# Fitting a minibinder to holo-[acyl-carrier-protein] synthase

The starting design is a 76-residue minibinder modelled with two helices and the edge of a strand against holo-[acyl-carrier-protein] synthase from Actinomycetes.

Target sequence: MSANVRVGVDVLLRERFHRLARHPRYRSLLFTAAELDQAPAPASAQRVEEYLAGRFAAKEAVAKVLGTGFLRGIVWHDIEVLRDPRGGPYVNLGRSAQEAADANRLSDISVSITHQGPVVVSVAAGLST

Starting design: MKKYLNLIIKDEDGEVLFSRRVPREQGLEIQEAVLLAYFYGSSDMDDSVVDKALDRAVRAAENGEKKLVIRIKRRR

In silico complex, binder last:
Amino acid sequence: MSANVRVGVDVLLRERFHRLARHPRYRSLLFTAAELDQAPAPASAQRVEEYLAGRFAAKEAVAKVLGTGFLRGIVWHDIEVLRDPRGGPYVNLGRSAQEAADANRLSDISVSITHQGPVVVSVAAGLST
Amino acid sequence: MKKYLNLIIKDEDGEVLFSRRVPREQGLEIQEAVLLAYFYGSSDMDDSVVDKALDRAVRAAENGEKKLVIRIKRRR
Repeated sequence: MSANVRVGVDVLLRERFHRLARHPRYRSLLFTAAELDQAPAPASAQRVEEYLAGRFAAKEAVAKVLGTGFLRGIVWHDIEVLRDPRGGPYVNLGRSAQEAADANRLSDISVSITHQGPVVVSVAAGLST
Repeated sequence: MKKYLNLIIKDEDGEVLFSRRVPREQGLEIQEAVLLAYFYGSSDMDDSVVDKALDRAVRAAENGEKKLVIRIKRRR
């Protein structure tokens, strides 16, 4: 009856995410309506992009906790990173991500996101039993 | 069996990086996979190439095609 903490870290260059963000459909293709509705408003395209870069880095960090990723079958919409009432990020797992969490007996997945100069850093953690 | 599209992503050496049967009605999932393939791949592709690939993926699903192969370059 022991639990382990699994940790995932992602460091995302904002410049690299900007290249992705140049595609006009990236928002609806990679983010849920709920994630988009929580973006800063009114806000410049740059501030929206910074917000979404943070969510993207969090999705990658969570995928590492799950031991998986885009190439291993995770649908990025299924890792939903929302804002709780106090403004902090929290993780909601859709079907493909929840299946991965169940297969690894992971629960209580949480994330933190910070912007630091040219990079966005996200750390995710989950309890494994 | 439900209608589906086999989405296959290969590198320049022909190695399959991703293969999934995607329900045809899940157009967002298909386009997401294509966009991410280019994001993780080579930086020598431009926006118009990506947009054409996304449009091609939608048309493949709408036209009842059984298979779509996308080739990417892997960064070094």

The binder's helix 1 lies across a hydrophobic patch that includes the target's Leu20, Leu29, Leu30, Phe56 and Trp76. Helix 2 offers acidic side chains to target Arg22 and Arg25, while strand 2 meets the target loop around Leu71. All structures and binding effects here are computed, and only experiments could confirm them.

Each candidate edits the binder and is compared with the incumbent, the best design so far.

## 1. Position 54

Q: What does Leu54 to Met do in helix 2?

A: It is predicted to boost binding and becomes the incumbent. Leucine packs against target Arg25 and Leu29, and the flexible methionine adds Tyr26. Binder Asp47 and Val50 also engage Tyr26, and binder Asp51 gains a salt bridge to target Arg25. This seating of helix 2 may outweigh the contacts lost elsewhere.

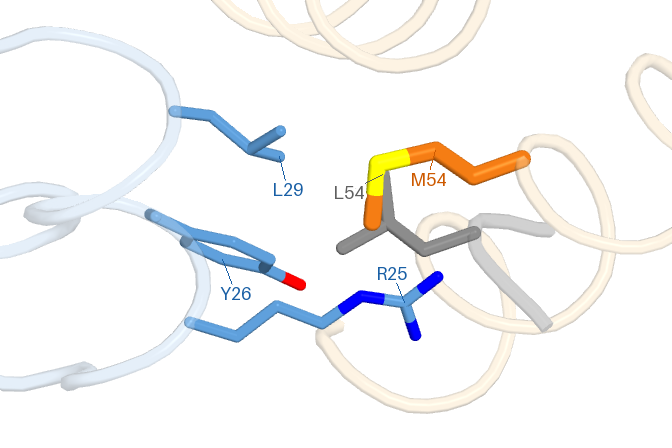
Leu54 to Met, with the old side chain gray, the new one orange, and target Arg25, Tyr26 and Leu29 blue. Throughout, dashed lines are the polar contacts of just the one model drawn; the text goes by what most predictions agree on, which may be fewer bonds.

## 2. Position 39

Q: How does Phe39 to Tyr fare in helix 1?

A: The ranking holds about level, so the incumbent stays. Both rings touch target Leu20 and Phe56, though tyrosine loses the packing with Arg16. Its added hydroxyl finds no evident partner.

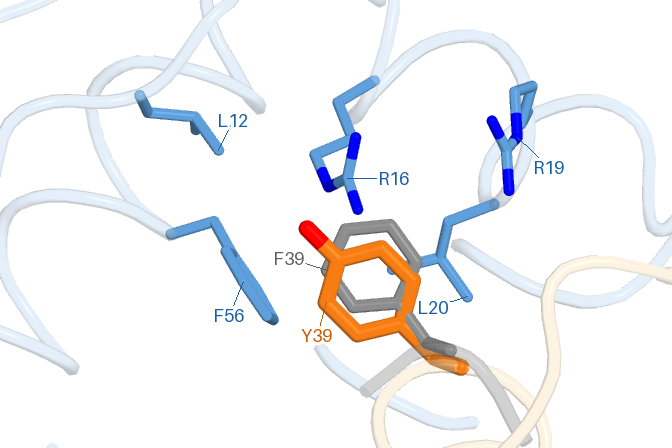
Phe39 to Tyr near target Arg16, Leu20 and Phe56.

## 3. Position 28

Q: What comes of Leu28 to Ile in helix 1?

A: Predicted binding is essentially unchanged, and the edit is dropped. Leucine only grazes target Leu29. Its isomer packs there more fully, apparently to little effect.

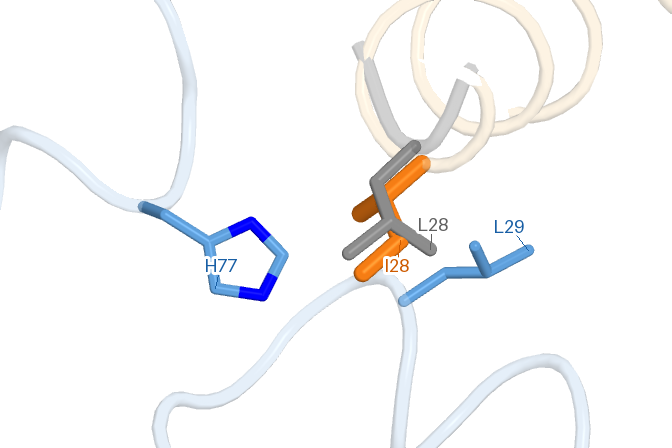
Leu28 to Ile beside target Leu29 and His77.

## 4. Positions 28, 35 and 54

Q: What follows from Leu28 to Tyr, Leu35 to Phe and Met54 to Ser?

A: The candidate ranks far worse and is discarded. No reliable bound arrangement emerges. In the incumbent, all three positions border target Leu29, so enlarging two and shrinking the third may spoil a shared fit. No single edit can be blamed.

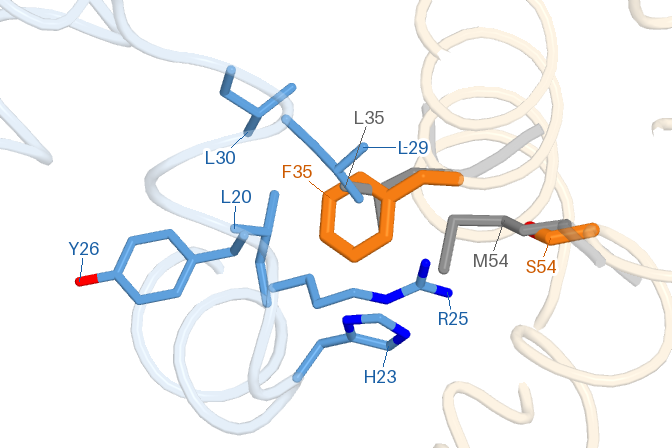
Leu35 to Phe and Met54 to Ser near target Leu20, Arg25, Tyr26, Leu29 and Leu30.

## 5. Position 35

Q: And Leu35 to Thr alone, in helix 1?

A: This is predicted to diminish binding sharply, so leucine stays. Leucine nestles among target Leu20, Tyr26, Leu29 and Leu30, whereas the threonine candidate cannot be placed with confidence. A shorter, polar side chain probably leaves this greasy hollow unfilled.

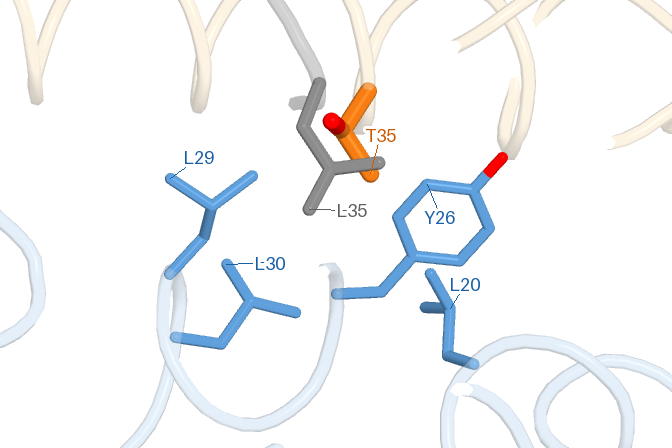
Leu35 to Thr among target Leu20, Tyr26, Leu29 and Leu30.

## 6. Positions 18, 35 and 39

Q: What about Phe18 to Trp in strand 2, with Leu35 to Phe and Phe39 to Tyr?

A: Together they rank worse, and the incumbent stands. Trp18 adds a hydrogen bond to the backbone of target Leu71, Phe35 keeps leucine's partners, and Tyr39 stays against target Phe56. However, binder Leu36 loses target Leu30, and binder Asp47 loses its salt bridge to target Arg22. Extra bulk may displace neighbours, though the cause is not isolated.

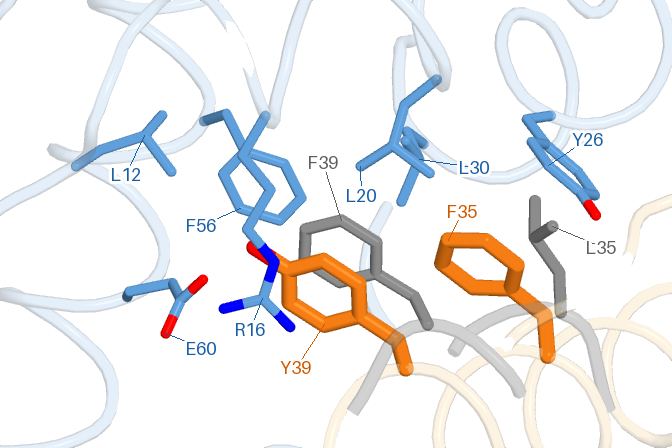
Phe39 to Tyr and Leu35 to Phe near target Arg16, Leu20, Tyr26, Leu30 and Phe56.

## 7. Position 39

Q: Where does Phe39 to Ser lead?

A: It ranks far worse and is set aside. Serine hydrogen-bonds to target Arg16 and still touches Leu20, but no longer reaches Phe56. Binder strand 2 also loses packing on the target loop. The polar contact seems a poor substitute for a ring's buried surface.

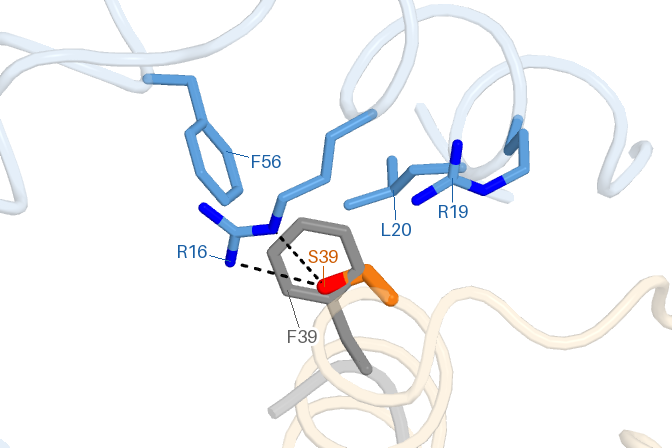
Phe39 to Ser near target Arg16, Leu20 and Phe56.

## 8. Position 45

Q: What is the effect of Met45 to Phe, in the loop between the helices?

A: The ranking barely moves, and methionine remains. Phenylalanine keeps the contacts with target Leu20 and Tyr26 and adds Arg19. Either hydrophobic side chain appears adequate here.

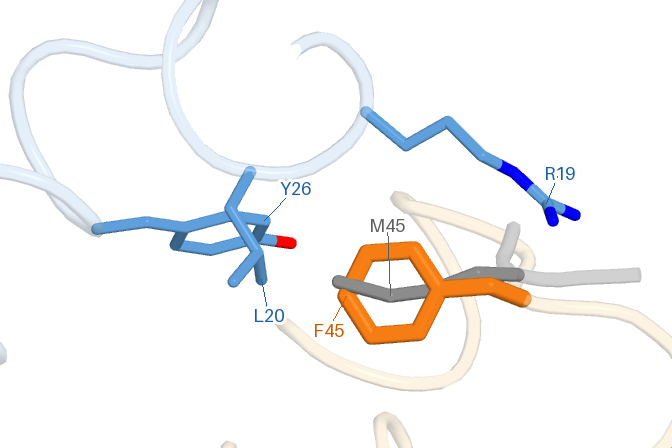
Met45 to Phe beside target Arg19, Leu20 and Tyr26.

## 9. Positions 13, 32 and 39

Q: How do Asp13 to Asn in a loop, and Glu32 to Gln and Phe39 to Tyr in helix 1, fare together?

A: The combination is predicted to boost binding, and all three carry forward. Position 13 has no lasting target contact either way. Gln32 keeps glutamate's hydrogen bond to the backbone of target Trp76 and adds one to that of Leu29; unlike a carboxylate, its amide can donate to backbone carbonyls. Tyr39 retains the ring's packing and gains a backbone hydrogen bond to target Arg16. Tyrosine alone was neutral earlier, but the credit cannot be assigned to one edit.

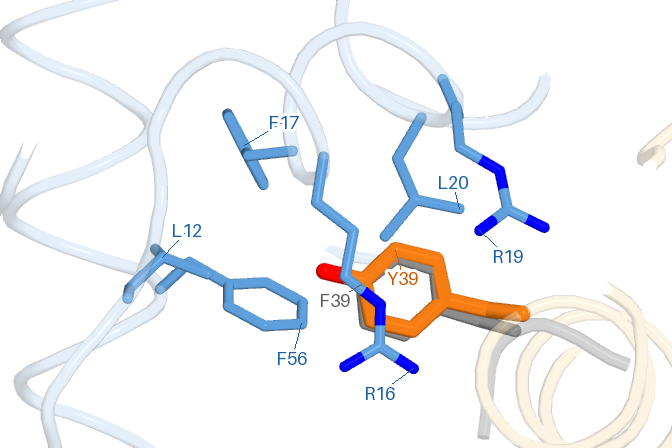
Phe39 to Tyr near target Arg16, Phe17, Arg19, Leu20 and Phe56.

## 10. Positions 28, 29 and 38

Q: What happens with Leu28 to Arg, Glu29 to Met and Tyr38 to Gln, all in helix 1?

A: The candidate ranks far worse and goes no further. Its placement is too uncertain to read contacts from. In the incumbent, Leu28 touches target Leu29 and His77, Glu29 touches target Val75, and Tyr38 has no consistent target partner. Lost packing or a disturbed binder fold could be responsible.

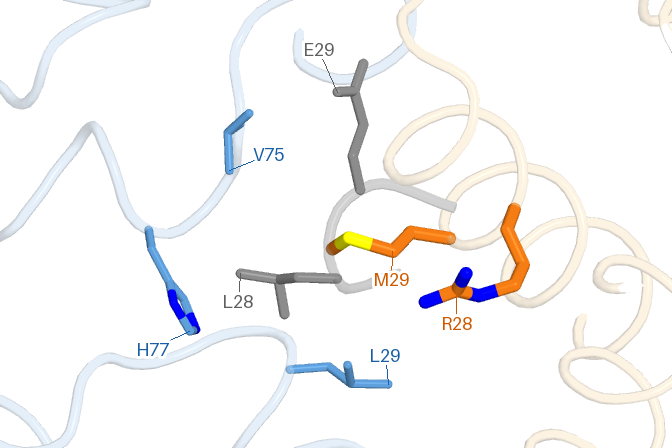
Leu28 to Arg and Glu29 to Met, laid onto the earlier design's pose, near target Leu29, Val75 and His77.

## 11. Position 54

Q: What if we now reverse the first edit, with Met54 to Leu?

A: The two rank about equally, so methionine is retained. Leucine now reaches the same target residues, Arg25, Tyr26 and Leu29. Methionine's earlier advantage seems to depend on the surrounding design.

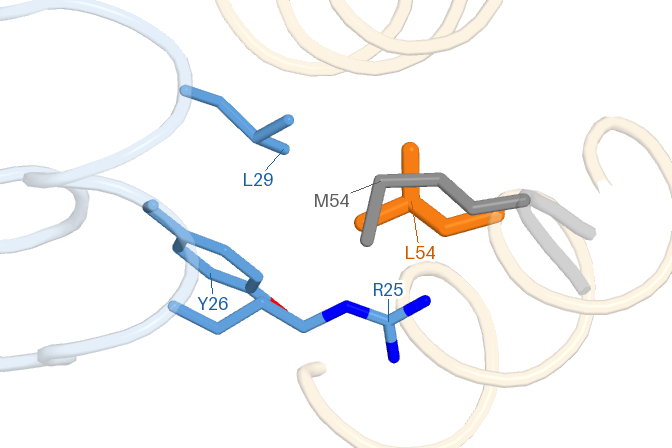
Met54 to Leu against target Arg25, Tyr26 and Leu29.

## 12. Position 31

Q: How does Gln31 to Trp play out in helix 1?

A: It is predicted to diminish binding greatly and is rejected. Tryptophan still packs on target Leu29 but gives up glutamine's hydrogen bond to Arg25. Binder Tyr39 and Asp47 also lose backbone hydrogen bonds, suggesting that the bulky ring unsettles the wider interface.

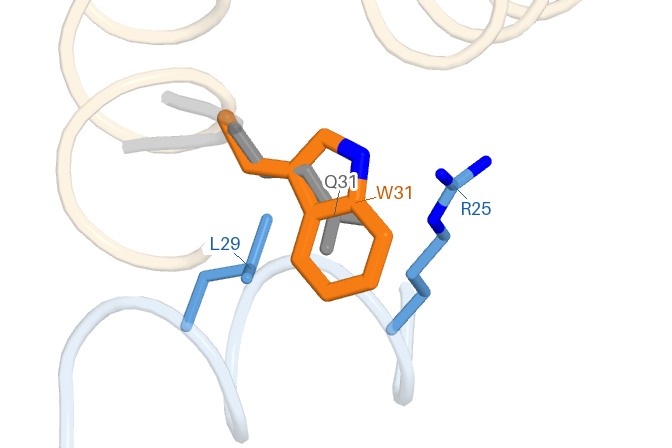
Gln31 to Trp beside target Arg25 and Leu29.

## 13. Position 37

Q: What does Ala37 to Thr bring to helix 1?

A: It ranks better, giving a new incumbent. Alanine only brushes target Leu71 and threonine only brushes Phe70, so direct contact explains little. The effect may be indirect: binder Phe18, Arg20 and Leu28 gain packing on target Phe70, Leu71 and Val75, respectively, although binder Gln32 loses its hydrogen bond to target Leu29.

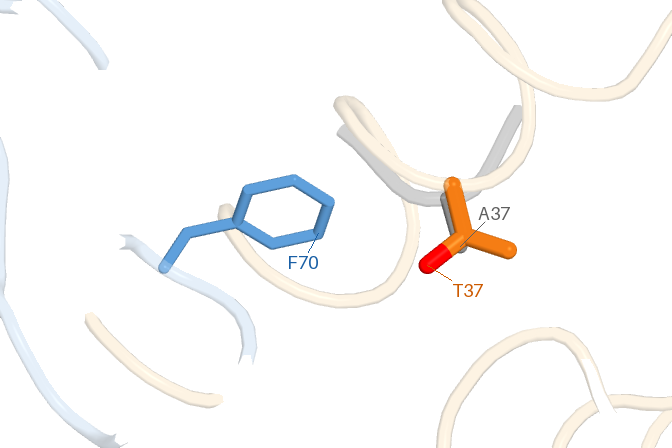
Ala37 to Thr near target Phe70.

## 14. Positions 28, 32 and 36

Q: What results from Leu28 to Asn, Gln32 to Phe and Leu36 to Arg in helix 1?

A: The set ranks worse and is not adopted. The binder shifts, with Phe32 trading backbone hydrogen bonds for the hydrophobic patch. Arg36 forms a salt bridge with target Glu60 but abandons leucine's packing on Leu30, Phe56, Phe70 and Trp76. Asn28 keeps only target Leu29. The new contacts apparently fail to repay those lost.

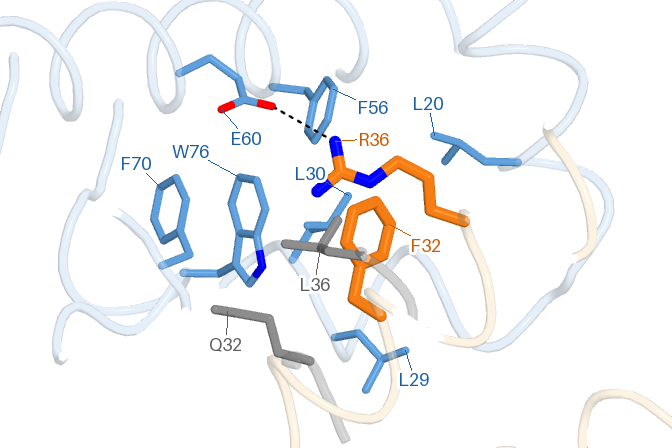
Gln32 to Phe and Leu36 to Arg near target Leu30, Phe56, Glu60, Phe70 and Trp76.

## 15. Positions 28, 35 and 36

Q: What of Leu28 to His, Leu35 to Met and Leu36 to Tyr?

A: A steep fall in binding is predicted, and the leucines stay. His28 hydrogen-bonds to the backbone of target Leu29 but loses Val75, while Met35 keeps leucine's partners. Tyr36 hydrogen-bonds to target Glu60 but leaves Leu30 and Phe56. That lost packing is a plausible cause, though any of the edits could contribute.

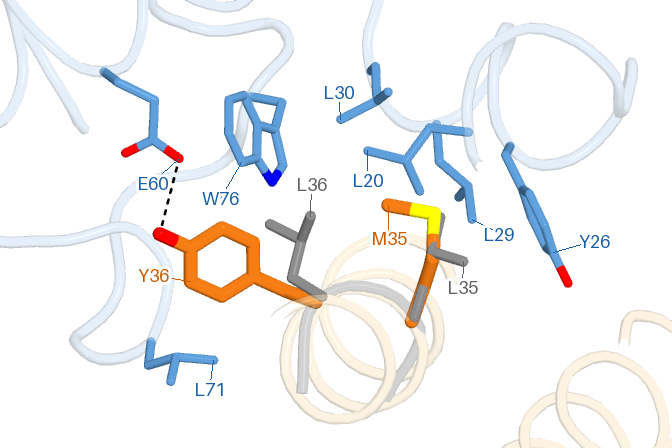
Leu36 to Tyr and Leu35 to Met near target Leu20, Leu30, Glu60 and Trp76.

## 16. Positions 20, 36 and 51

Q: How do Arg20 to His in strand 2, Leu36 to Lys and Asp51 to Ser in helix 2 compare?

A: They rank far worse, leaving the incumbent in place. His20 largely lets go of the target loop from Leu71 to Gly73. Lys36 hydrogen-bonds to the target backbone at Phe70 and Ile74 but loses Leu30 and Phe56. Ser51 forfeits aspartate's salt bridge to target Arg25 and hydrogen bond to Tyr26. With losses in several regions, the blame cannot be divided.

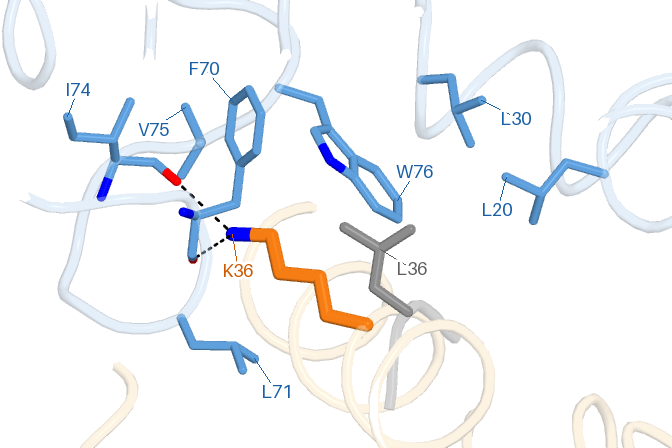
Leu36 to Lys near target Leu30, Phe70, Ile74 and Trp76.

## 17. Position 39

Q: What does Tyr39 to Ile do?

A: Isoleucine ranks far worse, so tyrosine stays. It packs on target Arg16 and Leu20 but loses Phe17, Phe56 and the backbone hydrogen bonds to Arg16 and Arg19. Taken with serine's result, this suggests the site needs an aromatic ring's reach as well as hydrophobicity.

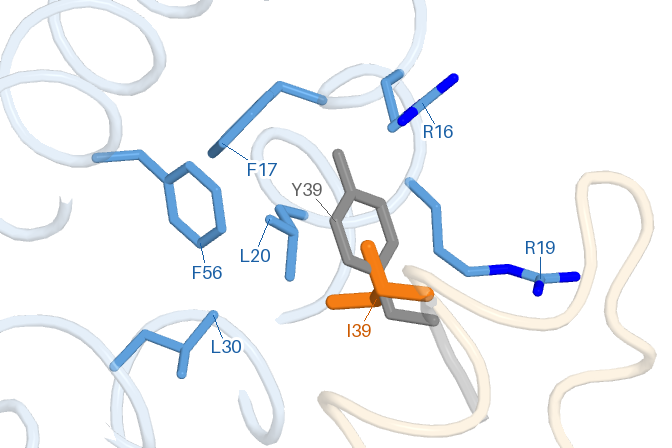
Tyr39 to Ile near target Arg16, Phe17, Leu20 and Phe56.

## What this target wants

The best design carries Asp13 to Asn, Glu32 to Gln, Ala37 to Thr, Phe39 to Tyr and Leu54 to Met. It ranks far better than the start, with a confidently predicted interface.

Final design: MKKYLNLIIKDENGEVLFSRRVPREQGLEIQQAVLLTYYYGSSDMDDSVVDKAMDRAVRAAENGEKKLVIRIKRRR

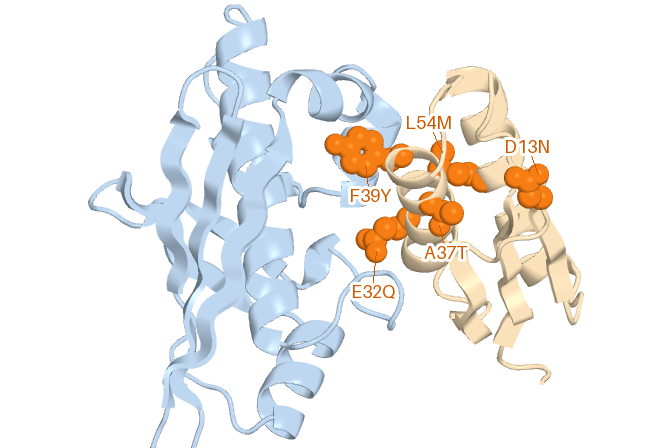
The final complex, with the target pale blue, the binder pale orange and side chains that differ from the start as orange spheres.

The predictions favor a hydrophobic centre on binder helix 1: leucine at 35, and phenylalanine or tyrosine at 39 reaching target Phe56. Leucine also appears suited to 36, though it was only replaced alongside other edits. Position 54 accepts methionine or leucine, 28 accepted leucine or isoleucine, and threonine is preferred to alanine at 37.

Around that centre, the favored design uses Gln31 to hydrogen-bond to target Arg25 and Gln32 to meet the target backbone. Its Asp47, Asp51 and Asp55 pair with target Arg22 and Arg25, while its Phe18 and Arg20 hold the loop around target Leu71.

The predictions argue against threonine at 35, serine or isoleucine at 39, and tryptophan at 31. More broadly, they discourage giving up central hydrophobic packing for a new hydrogen bond or salt bridge.